# Shaping a helical minibinder for a DUF6036 protein

How can a small helical protein match a surface where aromatic rings and other nonpolar groups lie among acids and bases? Nonpolar side chains gain from being covered, while charged ones need water or a suitable partner. This is the problem posed by the target, a DUF6036 domain-containing protein from Lentisphaerota.

Target sequence, possibly a single domain of the protein: MKRQQFDDILLKAVKESKSKLIIIGSQAFFAATQSDNIPGIVEMSDEVDIFPENISDIESIECSIGEKSEYFDRYGIYAHALEDIERHMLTEEWRDRLVTYKVKDGSHGSEYEVLCLSLRDVCINKLCFGRPKDYDFVSNVVSNGHISMEEIESLAGSVQSKYRNILRQNIEKAKEFILHHRAFGKAL

Starting binder, 66 residues: MTPREFAELEKALEEAAQAIYDAASRRKSSSGGSSSSGIIAFLWFLVFALLELRYALKRYRRRRAQ

One part of the target site is a helix bearing Glu176, Phe177, His180, His181 and Phe184. Another runs from Pro132 to Asp136, and a third places Met44 between the acidic Glu43 and Asp46. The binder meets them with two helices.

Each candidate is made from the best design so far, called the template, and compared with it. All structures and binding changes described here are computational predictions rather than experimental observations.

## 1. Y60R

What happens when arginine replaces Tyr60 in the binder's second helix?

Result: The mutation is expected to hurt. Tyr60 has no steady contact with the target, yet the candidate cannot be placed on the site with confidence. Contacts do not explain this, and the starting design remains the template.

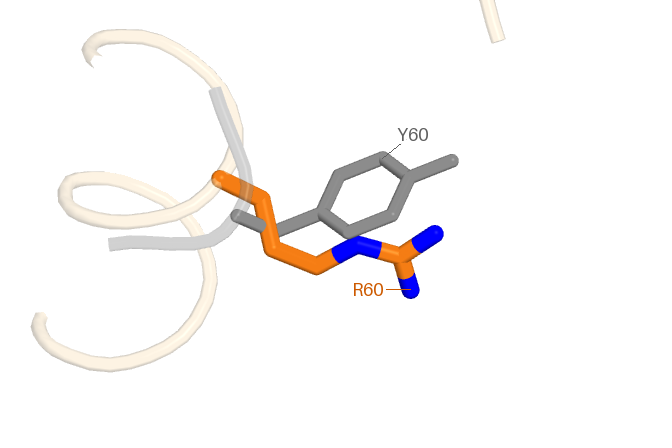
Y60R laid onto the earlier design's pose, with the old side chain gray and the new one orange; target residues, blue in close-ups, are too distant to be drawn here. Here and below, any dashes link polar atoms that lie close in one sampled model; the text goes by what most predictions agree on, which may be fewer bonds.

## 2. Q18M + W44N

How does the binder fare with methionine for Gln18 in helix 1 and asparagine for Trp44 in helix 2?

Result: This candidate scores below the template and is dropped. In the template, Gln18 rests against target Pro132, and Trp44 covers target Glu176, Phe177 and His180. No reliable arrangement emerges for the new complex. Trading a broad ring for a small amide may be costly, but the mutations cannot be judged separately.

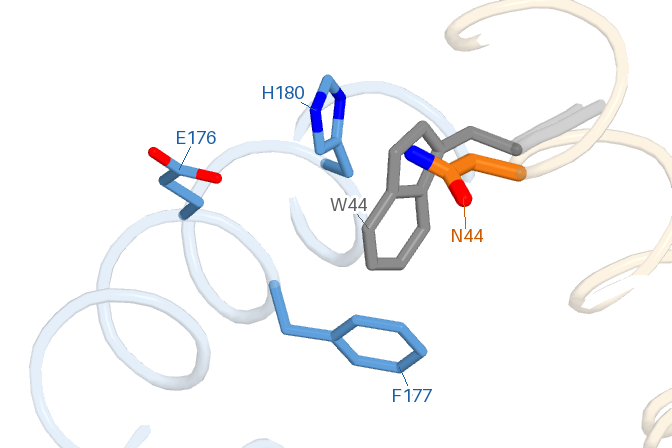
W44N beside target Glu176, Phe177 and His180.

## 3. A7L + E52L

What comes of putting leucine at both Ala7 in helix 1 and Glu52 in helix 2?

Result: The pair scores about level with the template, which stays. Unlike alanine, Leu7 reaches target Glu67, Phe72 and Tyr78, while Leu52 lies against target Phe184 as the glutamate does. A wider contact area does not automatically improve predicted binding.

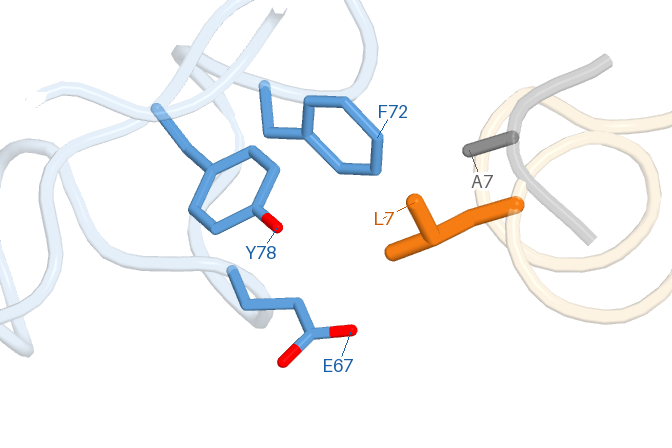
A7L with target Glu67, Phe72 and Tyr78.

## 4. W44V + F48S

What if Trp44 and Phe48, a turn apart on binder helix 2, become valine and serine?

Result: Together they are expected to hurt, and neither is kept. The original rings cover the target helix from Glu176 to Phe184, with Phe48 against target Phe177, His180, His181 and Phe184. With the smaller side chains, the binder's placement becomes uncertain, plausibly because so much nonpolar surface disappears at once.

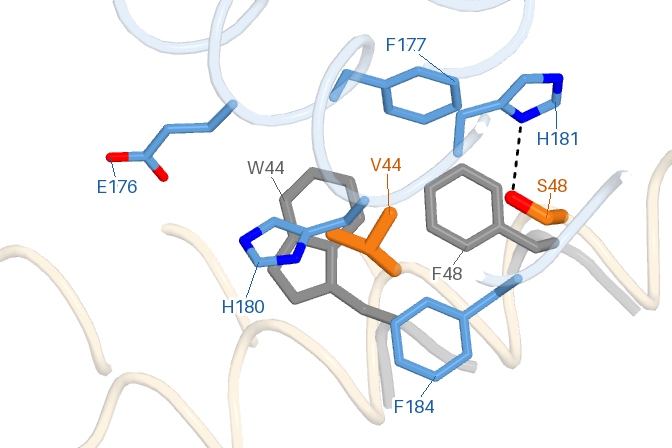
W44V and F48S with target Glu176, Phe177, His180, His181 and Phe184.

## 5. W44T + R62M

How do threonine for Trp44 and methionine for Arg62, both in helix 2, affect the design?

Result: Little change is expected, so the template stands. Thr44 retains only His180 among the tryptophan's target partners. Met62 gives up arginine's salt bridge to target Asp46 and its hydrogen bond to the backbone of target Glu43, and leans on target Met44 instead. New packing, including binder Leu51 on target Pro132, may offset these losses.

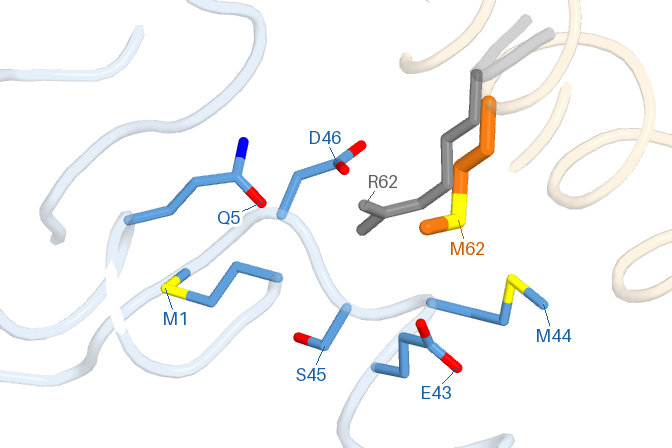
R62M near target Glu43, Met44, Ser45 and Asp46.

## 6. A17M

Does lengthening Ala17 in helix 1 to methionine make a difference?

Result: The candidate scores about the same as the template and is not adopted. Alanine only grazes target Pro132, whereas methionine settles against it. The extra contact may be too small to repay the cost of ordering a flexible side chain.

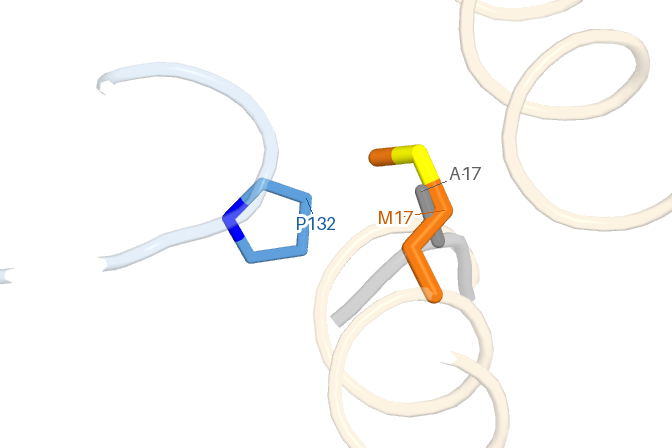
A17M next to target Pro132.

## 7. Y21F + F48M

What follows when Tyr21 in helix 1 becomes phenylalanine and Phe48 in helix 2 becomes methionine?

Result: The combination is expected to be neutral, leaving the template in place. Phe21 keeps the tyrosine's contacts with target Pro132 and Tyr135, and Met48 touches the same target residues as Phe48. A flat outcome can mean either that both mutations are harmless or that their effects cancel.

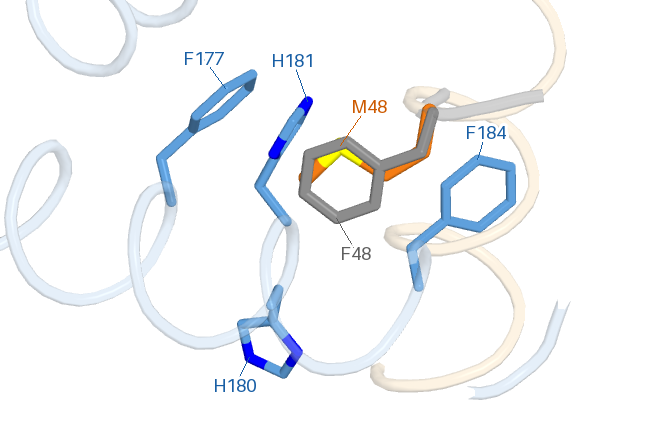
F48M with target Phe177, His180, His181 and Phe184.

## 8. Y21F

What does phenylalanine at binder position 21 do alone?

Result: It scores above the template and is carried forward. Without its hydroxyl, the ring still meets target Pro132 and Tyr135 and now also reaches Lys173 and Phe177. Binder Ala17 and Leu51 close onto target Pro132, although binder Arg61 loses its salt bridge to target Asp46.

A plain ring probably sits more easily here because it has no polar group to pull out of water. The comparison also suggests that F48M cancels this benefit in candidate 7.

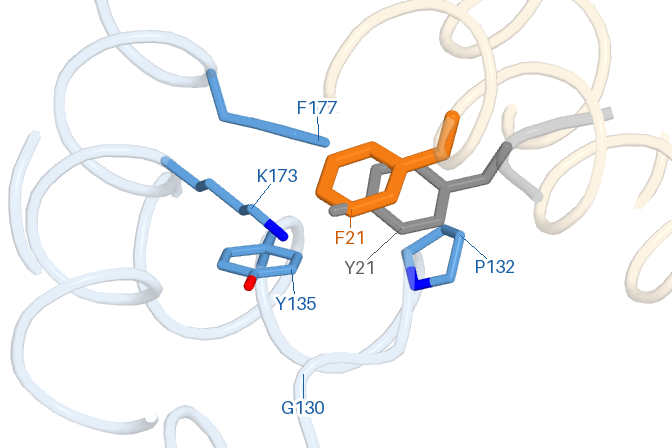
Y21F among target Gly130, Pro132, Tyr135, Lys173 and Phe177.

## 9. Y55V

How does the design respond to valine in place of Tyr55 in helix 2?

Result: No clear change is expected, and tyrosine stays. Tyr55 contacts target Ile41 and Asp136 and forms a hydrogen bond to the latter, while valine merely brushes target Met44. The tyrosine's interactions seem dispensable in this template, though the contacts do not show why.

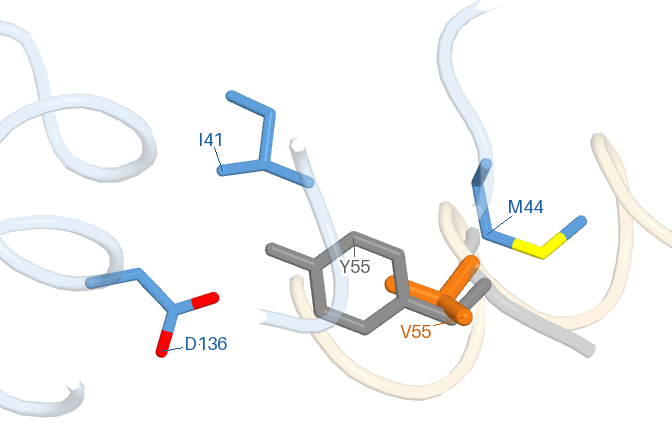
Y55V with target Ile41, Met44 and Asp136.

## 10. F48L

What is the effect of exchanging Phe48 in helix 2 for leucine?

Result: Leucine scores below the template, so Phe48 is retained. Both side chains touch target Phe177, His180, His181 and Phe184, but binder Leu51 loses contact with target Phe177 in the candidate. A flat ring probably fits this aromatic patch more closely than an aliphatic chain, which agrees with the apparent cost of methionine here.

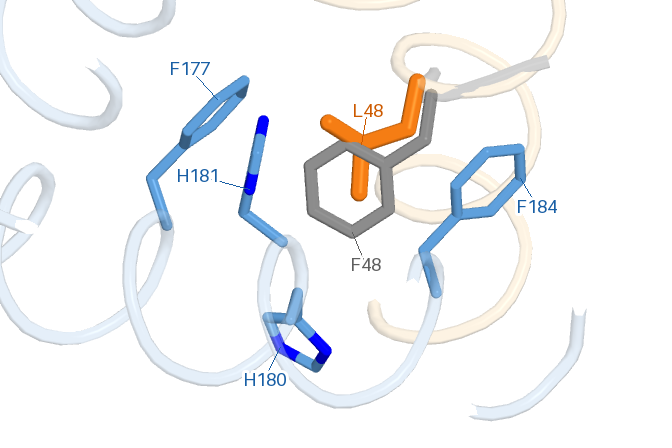
F48L facing target Phe177, His180, His181 and Phe184.

## 11. A17V + K58T

What happens with valine for Ala17 in helix 1 and threonine for Lys58 in helix 2?

Result: The pair is expected to help greatly, and this candidate becomes the template. The direct partners are unchanged, with position 17 on target Pro132 and position 58 on target Met44. Around them, binder Arg54 and Tyr55 gain contact with target Met44, and Leu51 with target Lys133. Arg54 also escapes a close approach to the like charge of that lysine, while Phe21 and Ser25 lose touch with target Lys173.

A short, neutral threonine may let helix 2 seat better with less repulsion, but neither mutation is tested alone.

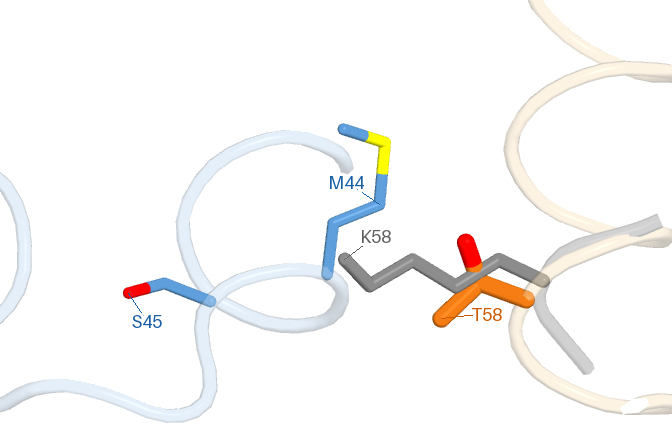
K58T beside target Met44 and Ser45.

## 12. F21W

How does tryptophan compare with Phe21 in helix 1?

Result: The larger ring is expected to hurt and is set aside. It keeps target Pro132, Tyr135 and Phe177 as partners and adds Lys173, while distant binder Arg59 loses its packing against target Glu43. Since phenylalanine also outperforms tyrosine, this pocket seems to prefer a compact ring without polar atoms.

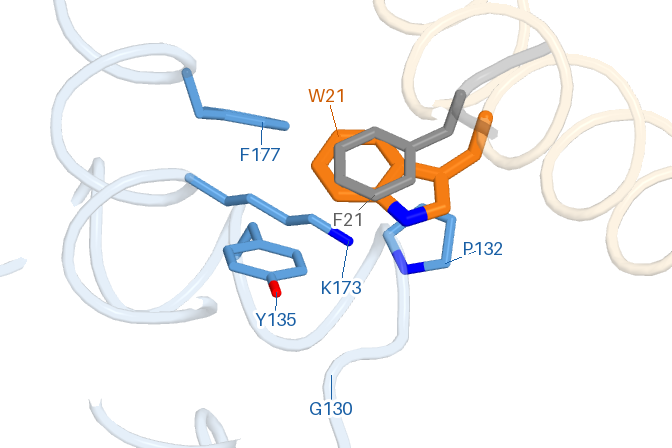
F21W among target Gly130, Pro132, Tyr135, Lys173 and Phe177.

## 13. V17A + W44F

What if Val17 in helix 1 returns to alanine while Trp44 in helix 2 becomes phenylalanine?

Result: This candidate scores above the template and replaces it. Ala17 still touches target Pro132, and Phe44 covers target Glu176, Phe177 and His180 as tryptophan does. Binder Phe21 regains target Lys173, and Phe45 extends to target Ala187.

The smaller side chains may allow their neighbors to settle, though the credit cannot be divided. Valine is evidently unnecessary in this setting, which hints that K58T matters in candidate 11.

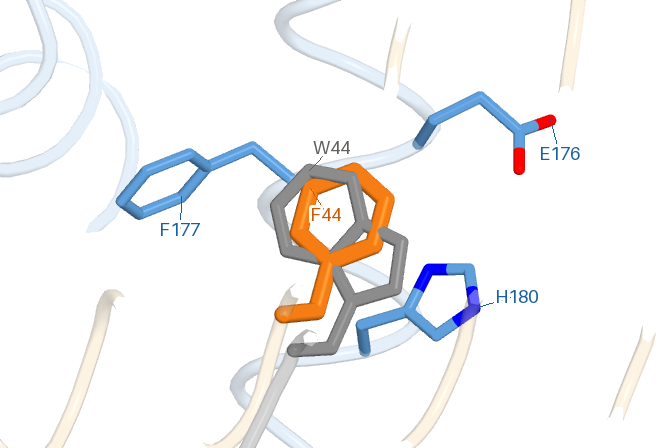
W44F against target Glu176, Phe177 and His180.

## 14. F45D

What does aspartate do in place of Phe45 in helix 2?

Result: It scores far below the template and is discarded. Phe45 lies across target Ala183, Phe184 and Ala187, whereas aspartate reaches only Phe184. These nonpolar side chains offer a carboxylate no partner, so the likely cost combines lost packing with a charge partly removed from water.

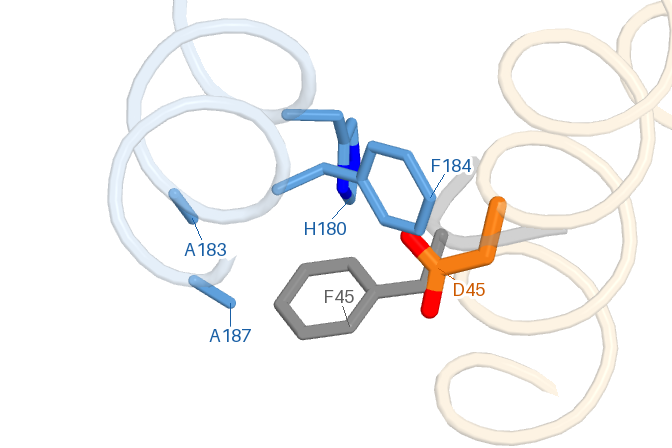
F45D with target His180, Ala183, Phe184 and Ala187.

## 15. Y55N + R61K

How do asparagine for Tyr55 and lysine for Arg61 in helix 2 work out?

Result: They are expected to hurt badly, and the template is unchanged. Tyr55 now rests on target Gly40 and Met44, but asparagine hardly reaches the methionine. Lys61 keeps a positive charge without keeping arginine's salt bridge to target Asp46. Binder Leu51 and Arg54 also lose contacts, suggesting that this stretch of helix loosens. Either mutation could contribute.

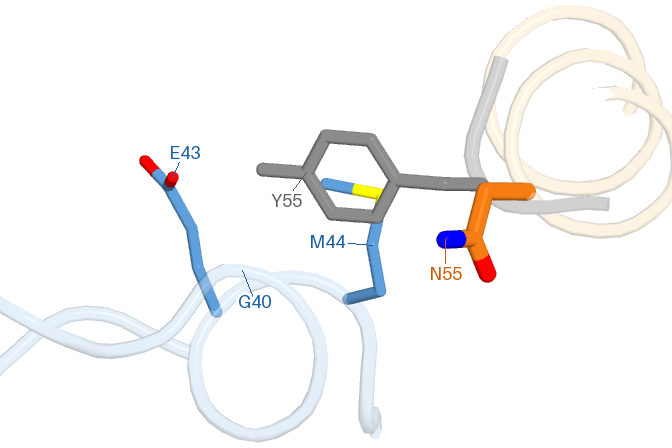
Y55N near target Gly40, Glu43 and Met44.

## 16. F21W + F45D

What happens when tryptophan at binder position 21 is combined with aspartate at position 45?

Result: The candidate falls far below the template and is not kept. Trp21 lacks the phenylalanine's contact with target Lys173, Asp45 gives up target Ala183 and Ala187, and binder Phe44 separates from target Phe177. Each mutation is unfavorable alone, and there is no sign that one rescues the other.

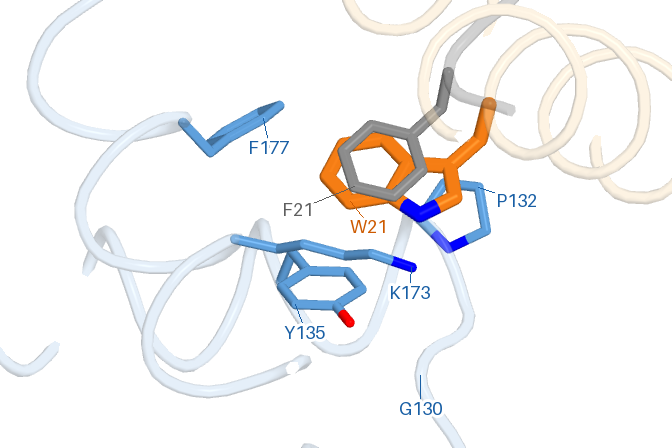
F21W with target Gly130, Pro132, Tyr135, Lys173 and Phe177.

## 17. K11R + Y55N

How does arginine for Lys11 in helix 1 combine with asparagine for Tyr55 in helix 2?

Result: The pair scores below the template, which stays. Neither side chain at position 11 holds a steady target contact. Asn55 touches target Met44 but not Gly40, and binder Leu51 and Arg54 again lose target Lys133 and Met44, respectively.

The repeated pattern casts suspicion on Y55N without isolating it. Because valine is tolerated in an earlier template, the cause may be asparagine's polarity or the changed surroundings, rather than the missing ring alone.

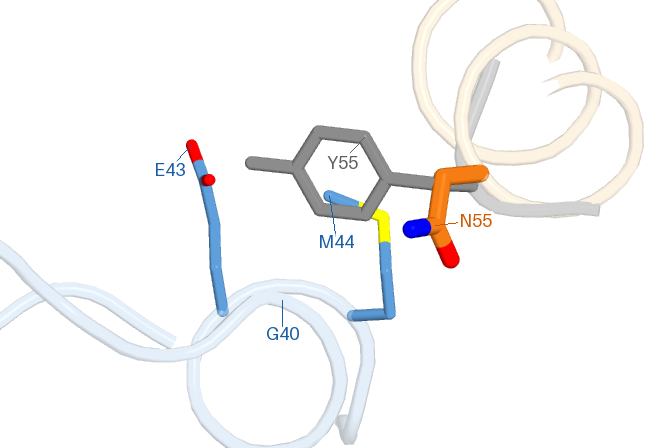
Y55N alongside target Gly40, Glu43 and Met44.

## 18. A17L + R61N

What comes of leucine for Ala17 in helix 1 and asparagine for Arg61 in helix 2?

Result: These mutations are expected to hurt severely and are not adopted. Leu17 stays on target Pro132, but binder Gln18 loses that contact and Glu14 loses its salt bridge to target Lys133. Neutral Asn61 cannot replace arginine's salt bridge to target Asp46.

Leucine may displace its neighbors, although methionine and valine are accommodated here. Likewise, candidate 8 improves despite losing the Arg61 bridge, so neither bulk nor that bridge alone is a sure explanation.

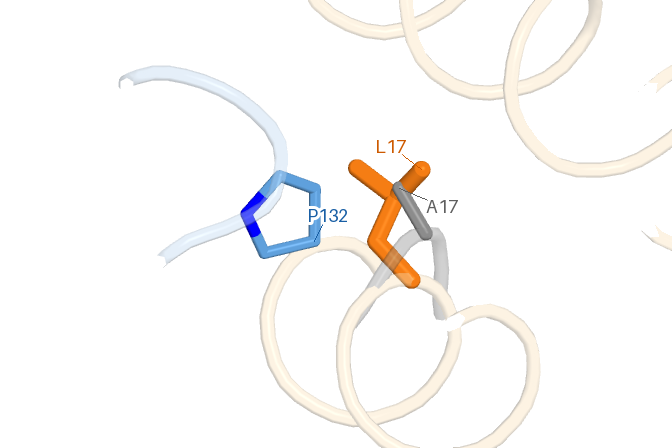
A17L next to target Pro132.

## The final design

The best design is candidate 13. It differs from the start by Y21F + W44F + K58T, scores far above it, and has a confidently predicted interface.

Final sequence: MTPREFAELEKALEEAAQAIFDAASRRKSSSGGSSSSGIIAFLFFLVFALLELRYALTRYRRRRAQ

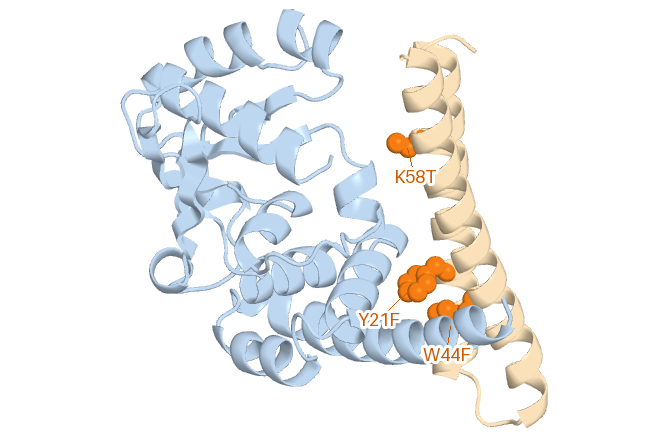
The whole final complex, with the target pale blue, the binder pale orange, and side chains that differ from the start as orange spheres.

## What this target wants from a binder

The predictions favor a cluster of phenylalanines. Binder Phe21 fits among target Pro132, Tyr135, Lys173 and Phe177, while binder Phe44, Phe45 and Phe48 cover the target helix from Glu176 to Ala187. Single mutations support phenylalanine at positions 21, 45 and 48. Position 44 appears more adaptable and is only ever changed in pairs.

In the middle of the modelled interface, binder Ala17, Gln18 and Leu51 surround target Pro132, and binder Glu14 pairs with target Lys133. Alanine is enough at position 17. Further along, the favored design places Arg54, Tyr55 and the short, neutral Thr58 against target Met44. Binder Arg59 pairs with target Glu43, and Arg61 and Arg62 with target Asp46, although none of these bridges is shown to be essential.

The predictions argue most clearly against aspartate at binder position 45, leucine at 48, and tyrosine or tryptophan at 21. With less certainty, they also disfavor asparagine at 55, replacing Arg61, and removing the rings at 44 and 48 together.